Student: The target is a subtilisin inhibitor domain-containing protein from Actinophytocola: MTSHRLGGTLLALAASLSVVLAPTADAEPRTSTLTLAVLGPEGALHVVRLLCDPPGGTHPAPVRACRELAAAGGDFDELGREDGMCTMEYRPVVAVARGDWDGEPVRWRERFANPCLMSMGTGTVFDF

The starting design is an 88-residue minibinder: VVRVEYVDDNIIRIVVPKNASFKELKEELKKYLKKNFGIENYDKNLESFLEKIFLDVEEIEIYLDDDGNTVLEFDKKTFKELLKEVNQ

Predicted structure:
């Protein structure tokens, strides 16, 4: 006797609740969190934190660094431009990146023959 | 000051204050190497050793702590392997 009224009413309410679950606009952007390090000539160590989306951290120019990384699709090997001239001086430096970019882990490192070559190869990202 | 800490028997932690000099880092590493591995003659190779840590150790963790110090953490076994390569 009561099954008719309960069945119909419950199905209508369940359908309405399903529509409420559709919006995912509250999902936050994936903030990138990077630790960037330079081991410079004679073992000088410089380390910054770079946040992206939104830009921040201790990097001296986080907006430009994040923009350059985004233009490279988060690929540290695609940073920089080969437009300049550098000396042939051998003063090796090492650049290191650790953390995540847009939710993907980052474990990148590169030796450069000198700081000028690092600047050309990495743009603003390792300019600290 | 630069210090070397033990997280446990397997992890080395090096804490480098942001104002620390390369001389301070070098001196603390020398103390650690002597104390823990009996290694004495590493001054000439220490810059090469630091480069190998940064280039060859995949499991190195680098981060800034709440006080702004640079923290390096890596496996003690891997550290020992790198020391053999540098002291040749």
């Amino acid at each position: 006797m009561t099954s008719h009224r309960l069945g119909g009413t419950l199905l209508a309410l369940a359908a309405s609740l399903s529509v409420v679950l559709a919006p995912t606009a509250d999902a936050e952007p994936r903030t990138s969190t990077l630790t960037l390090a330079v081991l410079g000539p004679e073992g000088a160590l410089h380390v910054v934190r770079l946040l992206c989306d939104p830009p921040g951290g201790t990097h001296p120019a986080p907006v430009r660094a994040c923009r350059e990384l985004a233009a490279a699709g988060g690929d540290f090997d695609e940073l920089g431009r080969e437009d300049g001239m550098c000396t042939m001086e051998y003063r090796p430096v090492v650049a290191v990146a650790r953390g995540d970019w847009d939710g993907e882990p980052v474990r990148w490192r590169e030796r450069f023959a000198n700081p000028c070559l690092m600047s050309m190869g990495t743009g603003t990202v390792f300019d600290f | 000051v630069v210090r070397v800490e033990y997280v446990d028997d397997n992890i080395i932690r090096i804490v480098v204050p942001k104002n620390a000099s390369f001389k301070e880092l070098k001196e603390e590493l020398k103390k650690y190497l002597k104390k823990n591995f009996g290694i004495e003659n590493y001054d000439k190779n220490l810059e090469s050793f630091l480069e190998k840590i940064f280039l060859d150790v995949e499991e190195i963790e680098i981060y800034l702590d709440d006080d702004g110090n640079t923290v390096l953490e890596f496996d003690k076994k891997t550290f020992k392997e790198l020391l053999k390569e540098v002291n040749q």

How does it sit?

Tutor: It lies against the target's strands. On its second helix, F54 and L55 cover a hydrophobic patch that includes target L39, V94 and V96. Its strand residues I62, L64 and T70 extend the interface toward target T35 and V47, while its acidic side chains pair with target R107, R109 and R111. All structures and outcomes here are computed predictions, untested by experiment.

Student: What does F22R/E58H/I62M do to the binder?

Tutor: F22 touches target E42 and G43, E58 pairs with target R109, and I62 rests on target T35 and V96. The trial is predicted to weaken binding. No reliable pose emerges, so the cause is unclear, and the start remains our template, the best design so far.

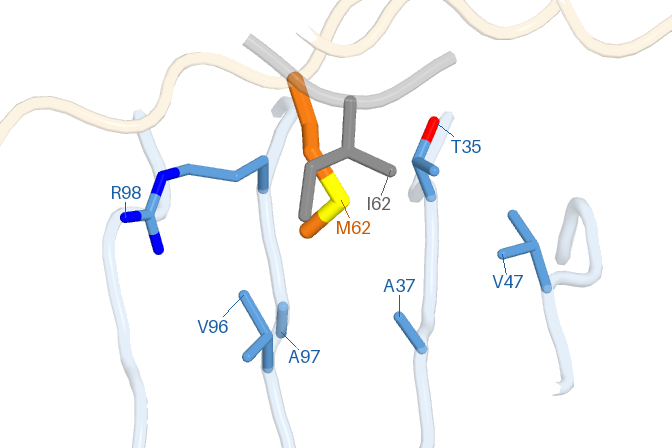
I62M near target T35 and V96, with the old side chain gray, the new one orange and target residues blue. The close-ups each come from a single predicted structure, whose polar contacts are dashed; only those that persist from model to model count as bonds in the text.

Student: And L64G?

Tutor: L64, on the third strand, lies against target V47, V48 and R49. The variant is expected to be a weaker binder, and its placement is uncertain. Glycine probably sacrifices hydrophobic contact and loosens the strand.

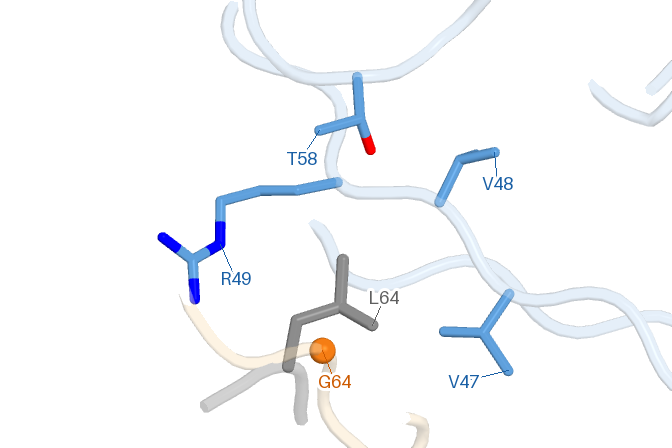
L64G beside target V47, V48 and R49.

Student: What about L55I/I62A/L64Y?

Tutor: L55 covers target V94 and R111, while I62 and L64 make the strand contacts just described. The modelled interface deteriorates, leaving no dependable pose. Reshaping these hydrophobic side chains together may spoil the fit, but no single edit can be blamed.

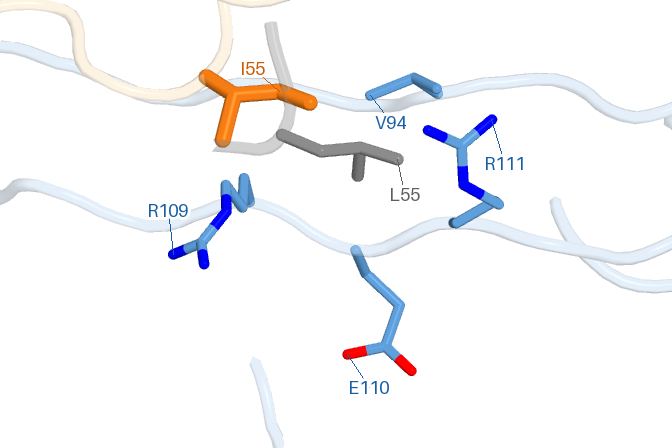
L55I near target V94 and R111.

Student: L50M?

Tutor: L50, on the second helix, only grazes target L39. Predicted binding is essentially unchanged, so the template stays. Methionine finds no lasting contact, suggesting little was at stake.

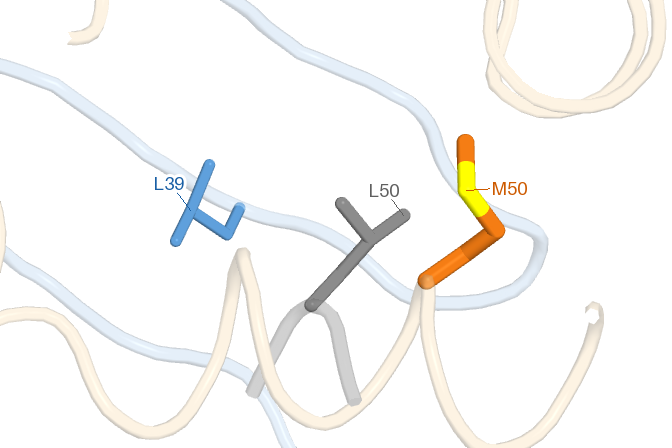
L50M beside target L39.

Student: How about L50I/E51M/D56Y?

Tutor: Beside L50, E51 forms a salt bridge with target R111, and D56 brushes target R109. The modelled interface holds level, and the edits are dropped. I50 now meets target L39, M51 covers target L39, V93 and V94, and Y56 stays peripheral. Added packing may offset the lost salt bridge.

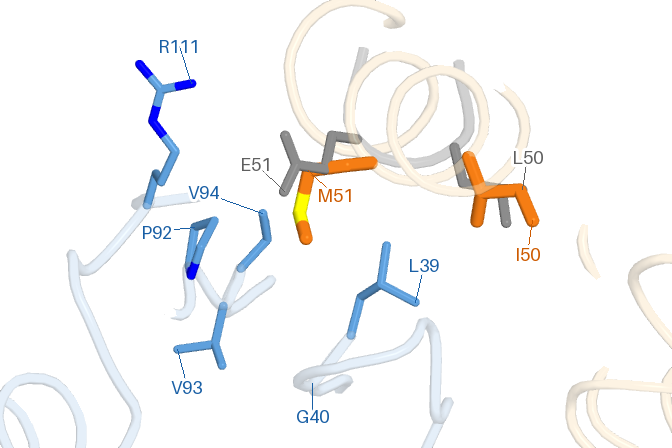
E51M and L50I near target L39, V94 and R111.

Student: And E58D?

Tutor: This loop residue has a backbone hydrogen bond to target R107 besides its salt bridge to R109. The variant is expected to bind about as well and is not kept. Aspartate preserves both interactions, so the shorter acid apparently reaches far enough.

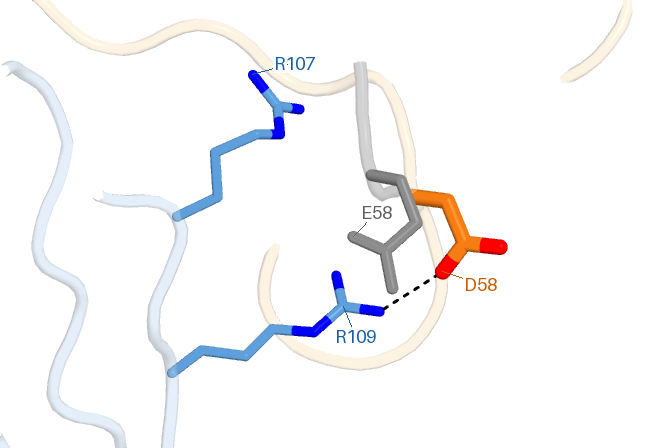
E58D with target R107 and R109.

Student: What does L55V do?

Tutor: It shortens the side chain covering target V94 and R111. Predicted binding is much the same, and L55 stays. Valine keeps the backbone hydrogen bond to target R109 but loses the packing, and binder F54 leaves target V96. The contacts don't explain this tolerance.

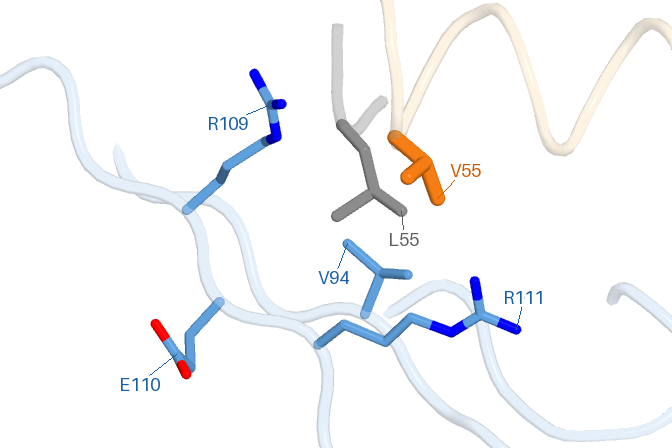
L55V near target V94, R109 and R111.

Student: F22Y/D56E/Y63H?

Tutor: F22, on the first helix, meets the target's E42 and G43, while D56 and Y63 skim target R109 and T35, respectively. The modelled interface is comparable, so the template stands. The replacements keep those contacts, which may be why, although binder E51 also gains target V94.

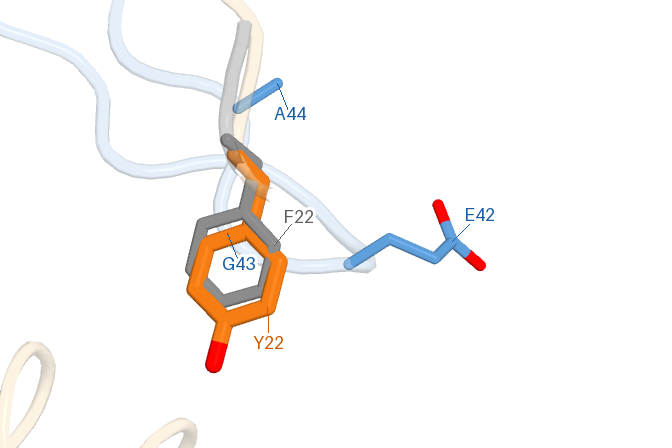
F22Y beside target E42 and G43.

Student: What about F54L?

Tutor: F54 sits on target L39, L45 and V96. The edit is predicted to strengthen binding and enters the template. Leucine trades target L45 for V94 and adds a backbone hydrogen bond to target R109, while binder E51 also reaches V94. A smaller hydrophobic side chain may let the helix settle more snugly.

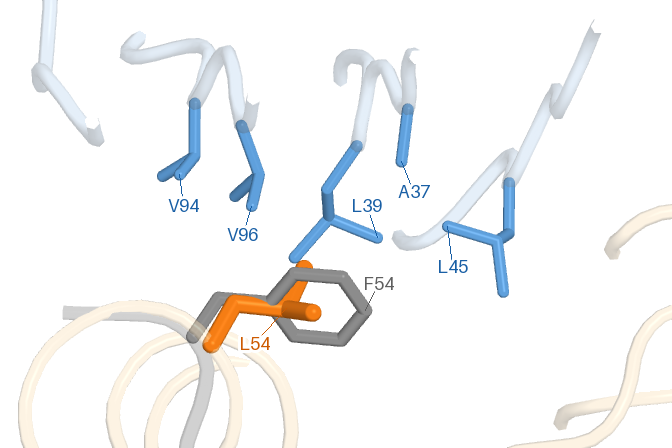
F54L among target L39, L45, V94 and V96.

Student: And E47R?

Tutor: Binder E47, on the second helix, lies against target E42. The modelled interface improves, and the edit is kept. Arginine hydrogen-bonds to the backbone of target L39, G40, P41 and P92, and rests against L39, P41 and G43. Those bonds may help, as may removing an acid from beside another acid.

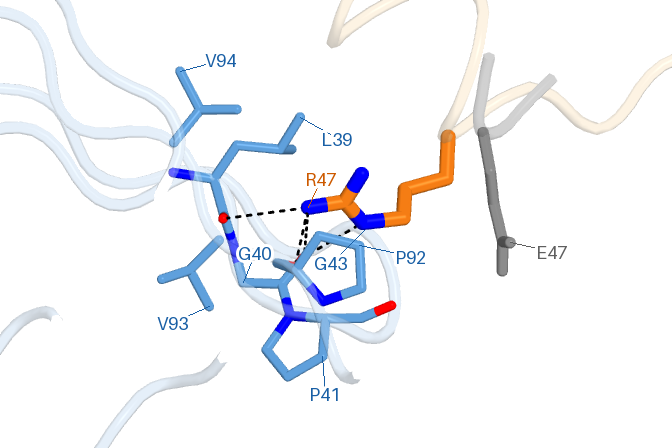
E47R near target L39, G40, P41 and P92.

Student: N41L/E59D/T70S?

Tutor: In the binder's loops, N41 has no stable target contact and E59 grazes target R107. T70, on the fourth strand, touches target V47. This is expected to be a stronger binder and becomes the template. D59 forms a salt bridge with R107, S70 keeps V47, and L41 stays unengaged. Binder E58 and I60 gain contacts with target R98, and I62 with target A37, though binder R47 and L50 lose some packing. The salt bridge could contribute, but no edit is isolated.

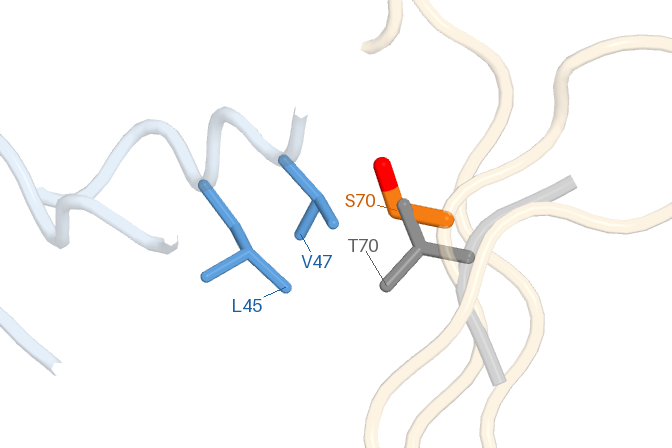
T70S beside target L45 and V47.

Student: What happens with I60E/L64Y/L72W?

Tutor: I60 touches target R98, L64 now meets target V47, V48 and T58, and L72 rests on target L45. The modelled interface deteriorates sharply, with no trustworthy pose. The large rings may crowd the strands, or the new charge may disturb packing.

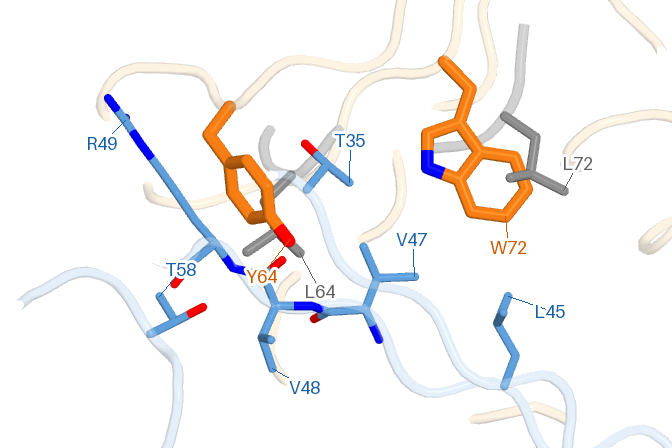
L64Y and L72W near target L45, V47 and T58.

Student: And L54M/L55G/E58D?

Tutor: L54 covers target L39, V94 and V96, L55 spans target V94 and R109 through R111, and E58 has backbone hydrogen bonds to target R98 and R107. The trial is predicted to weaken binding and is discarded. M54 adds target A37 and L45, and D58 pairs with R109, but G55 keeps only its backbone bond and binder D59 loses its salt bridge. Since valine was tolerated earlier despite lost packing, glycine may hurt by destabilizing the helix, though the other edits could matter too.

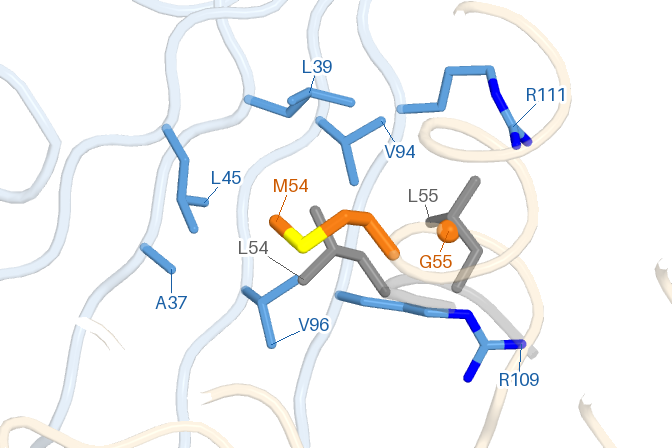
L54M and L55G near target L39, V94 and R111.

Student: R47L?

Tutor: Binder R47 touches target L39 and bonds to the backbone of target G40, P41 and P92. Predicted binding hardly moves, and arginine stays. Leucine only skims this region, and binder D59 loses its salt bridge. This suggests E47R helped more by removing the acid than by adding hydrogen bonds.

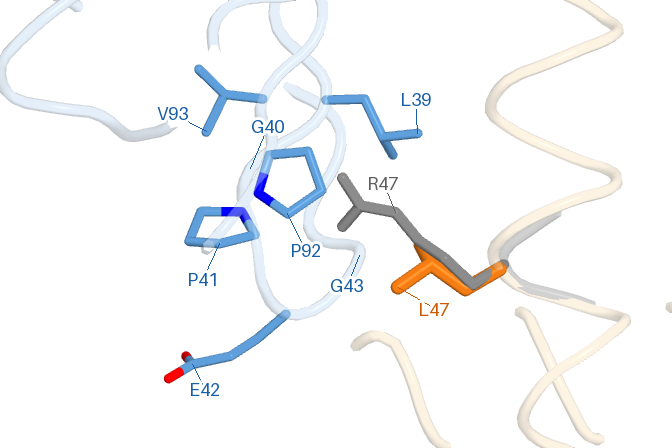
R47L near target L39, P41 and G43.

Student: What about V1M/F22Y/L50I?

Tutor: V1 has no lasting target contact, F22 touches target E42 and G43, and L50 only brushes target L39. The modelled interface improves, and these edits join the template. I50 settles against L39, Y22 keeps the same partners, and M1 stays unengaged. The added packing is a plausible cause, but L50I and F22Y each appeared in neutral trials, so credit is uncertain.

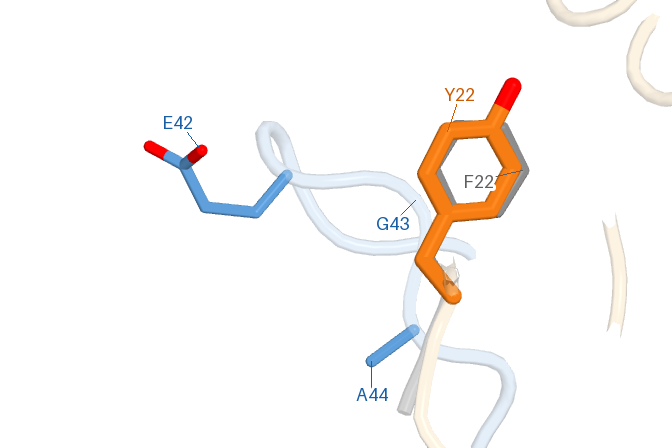
F22Y near target E42, G43 and A44.

Student: And E51D/D56R/L64I?

Tutor: E51 touches target V94 and pairs with R111, D56 grazes target R109, and L64 meets target V47, V48 and T58. This is expected to be a much weaker binder. D51 keeps the salt bridge but loses V94, R56 has no stable partner, and I64 retains leucine's contacts. Binder L54 loses V94 and its bond to R109, although it and binder V57 gain contacts elsewhere. The helix may shift, perhaps because of the shorter acid or a positive charge near the target's arginines.

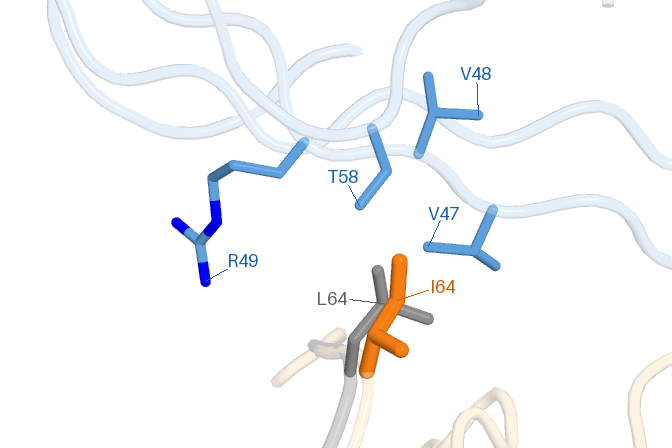
L64I beside target V47, V48 and T58.

Student: Which design comes out best?

Tutor: The template carrying V1M/F22Y/N41L/E47R/L50I/F54L/E59D/T70S, predicted to bind far more strongly than the start: MVRVEYVDDNIIRIVVPKNASYKELKEELKKYLKKNFGIELYDKNLRSFIEKILLDVEDIEIYLDDDGNSVLEFDKKTFKELLKEVNQ

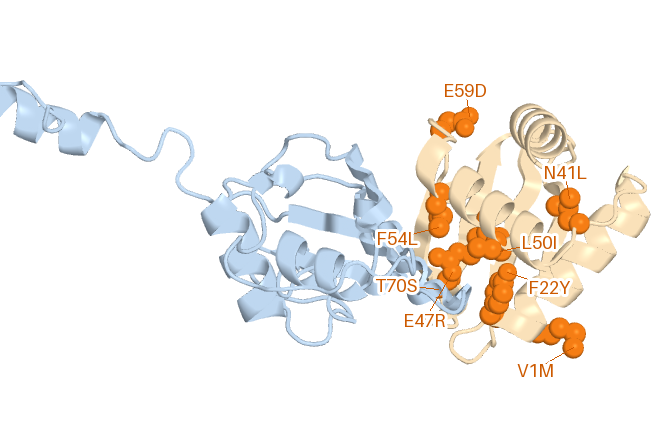
The final complex, with the target pale blue, the binder pale orange and side chains that differ from the start as orange spheres.

Student: So what does this target want from a binder?

Tutor: The predictions favor medium-sized aliphatic side chains at binder positions 50, 54 and 55, covering target L39, V94 and V96. The clearest case is leucine over phenylalanine at 54. Binder I62, L64 and L72 continue that surface across target A37, L45 and V47, and an aromatic residue at 22 rests on target E42 and G43.

Around this core, the favored design has backbone hydrogen bonds to target R98 and R109, and glutamate at 51 facing target R111. Binder position 47 accepts arginine or leucine, but an acid there, near target E42, is disfavored. So is glycine at 64. With less certainty, because those edits came in groups, the predictions also argue against glycine at 55, bulky rings at 64 and 72, and combining D51, R56 and I64 in the binder.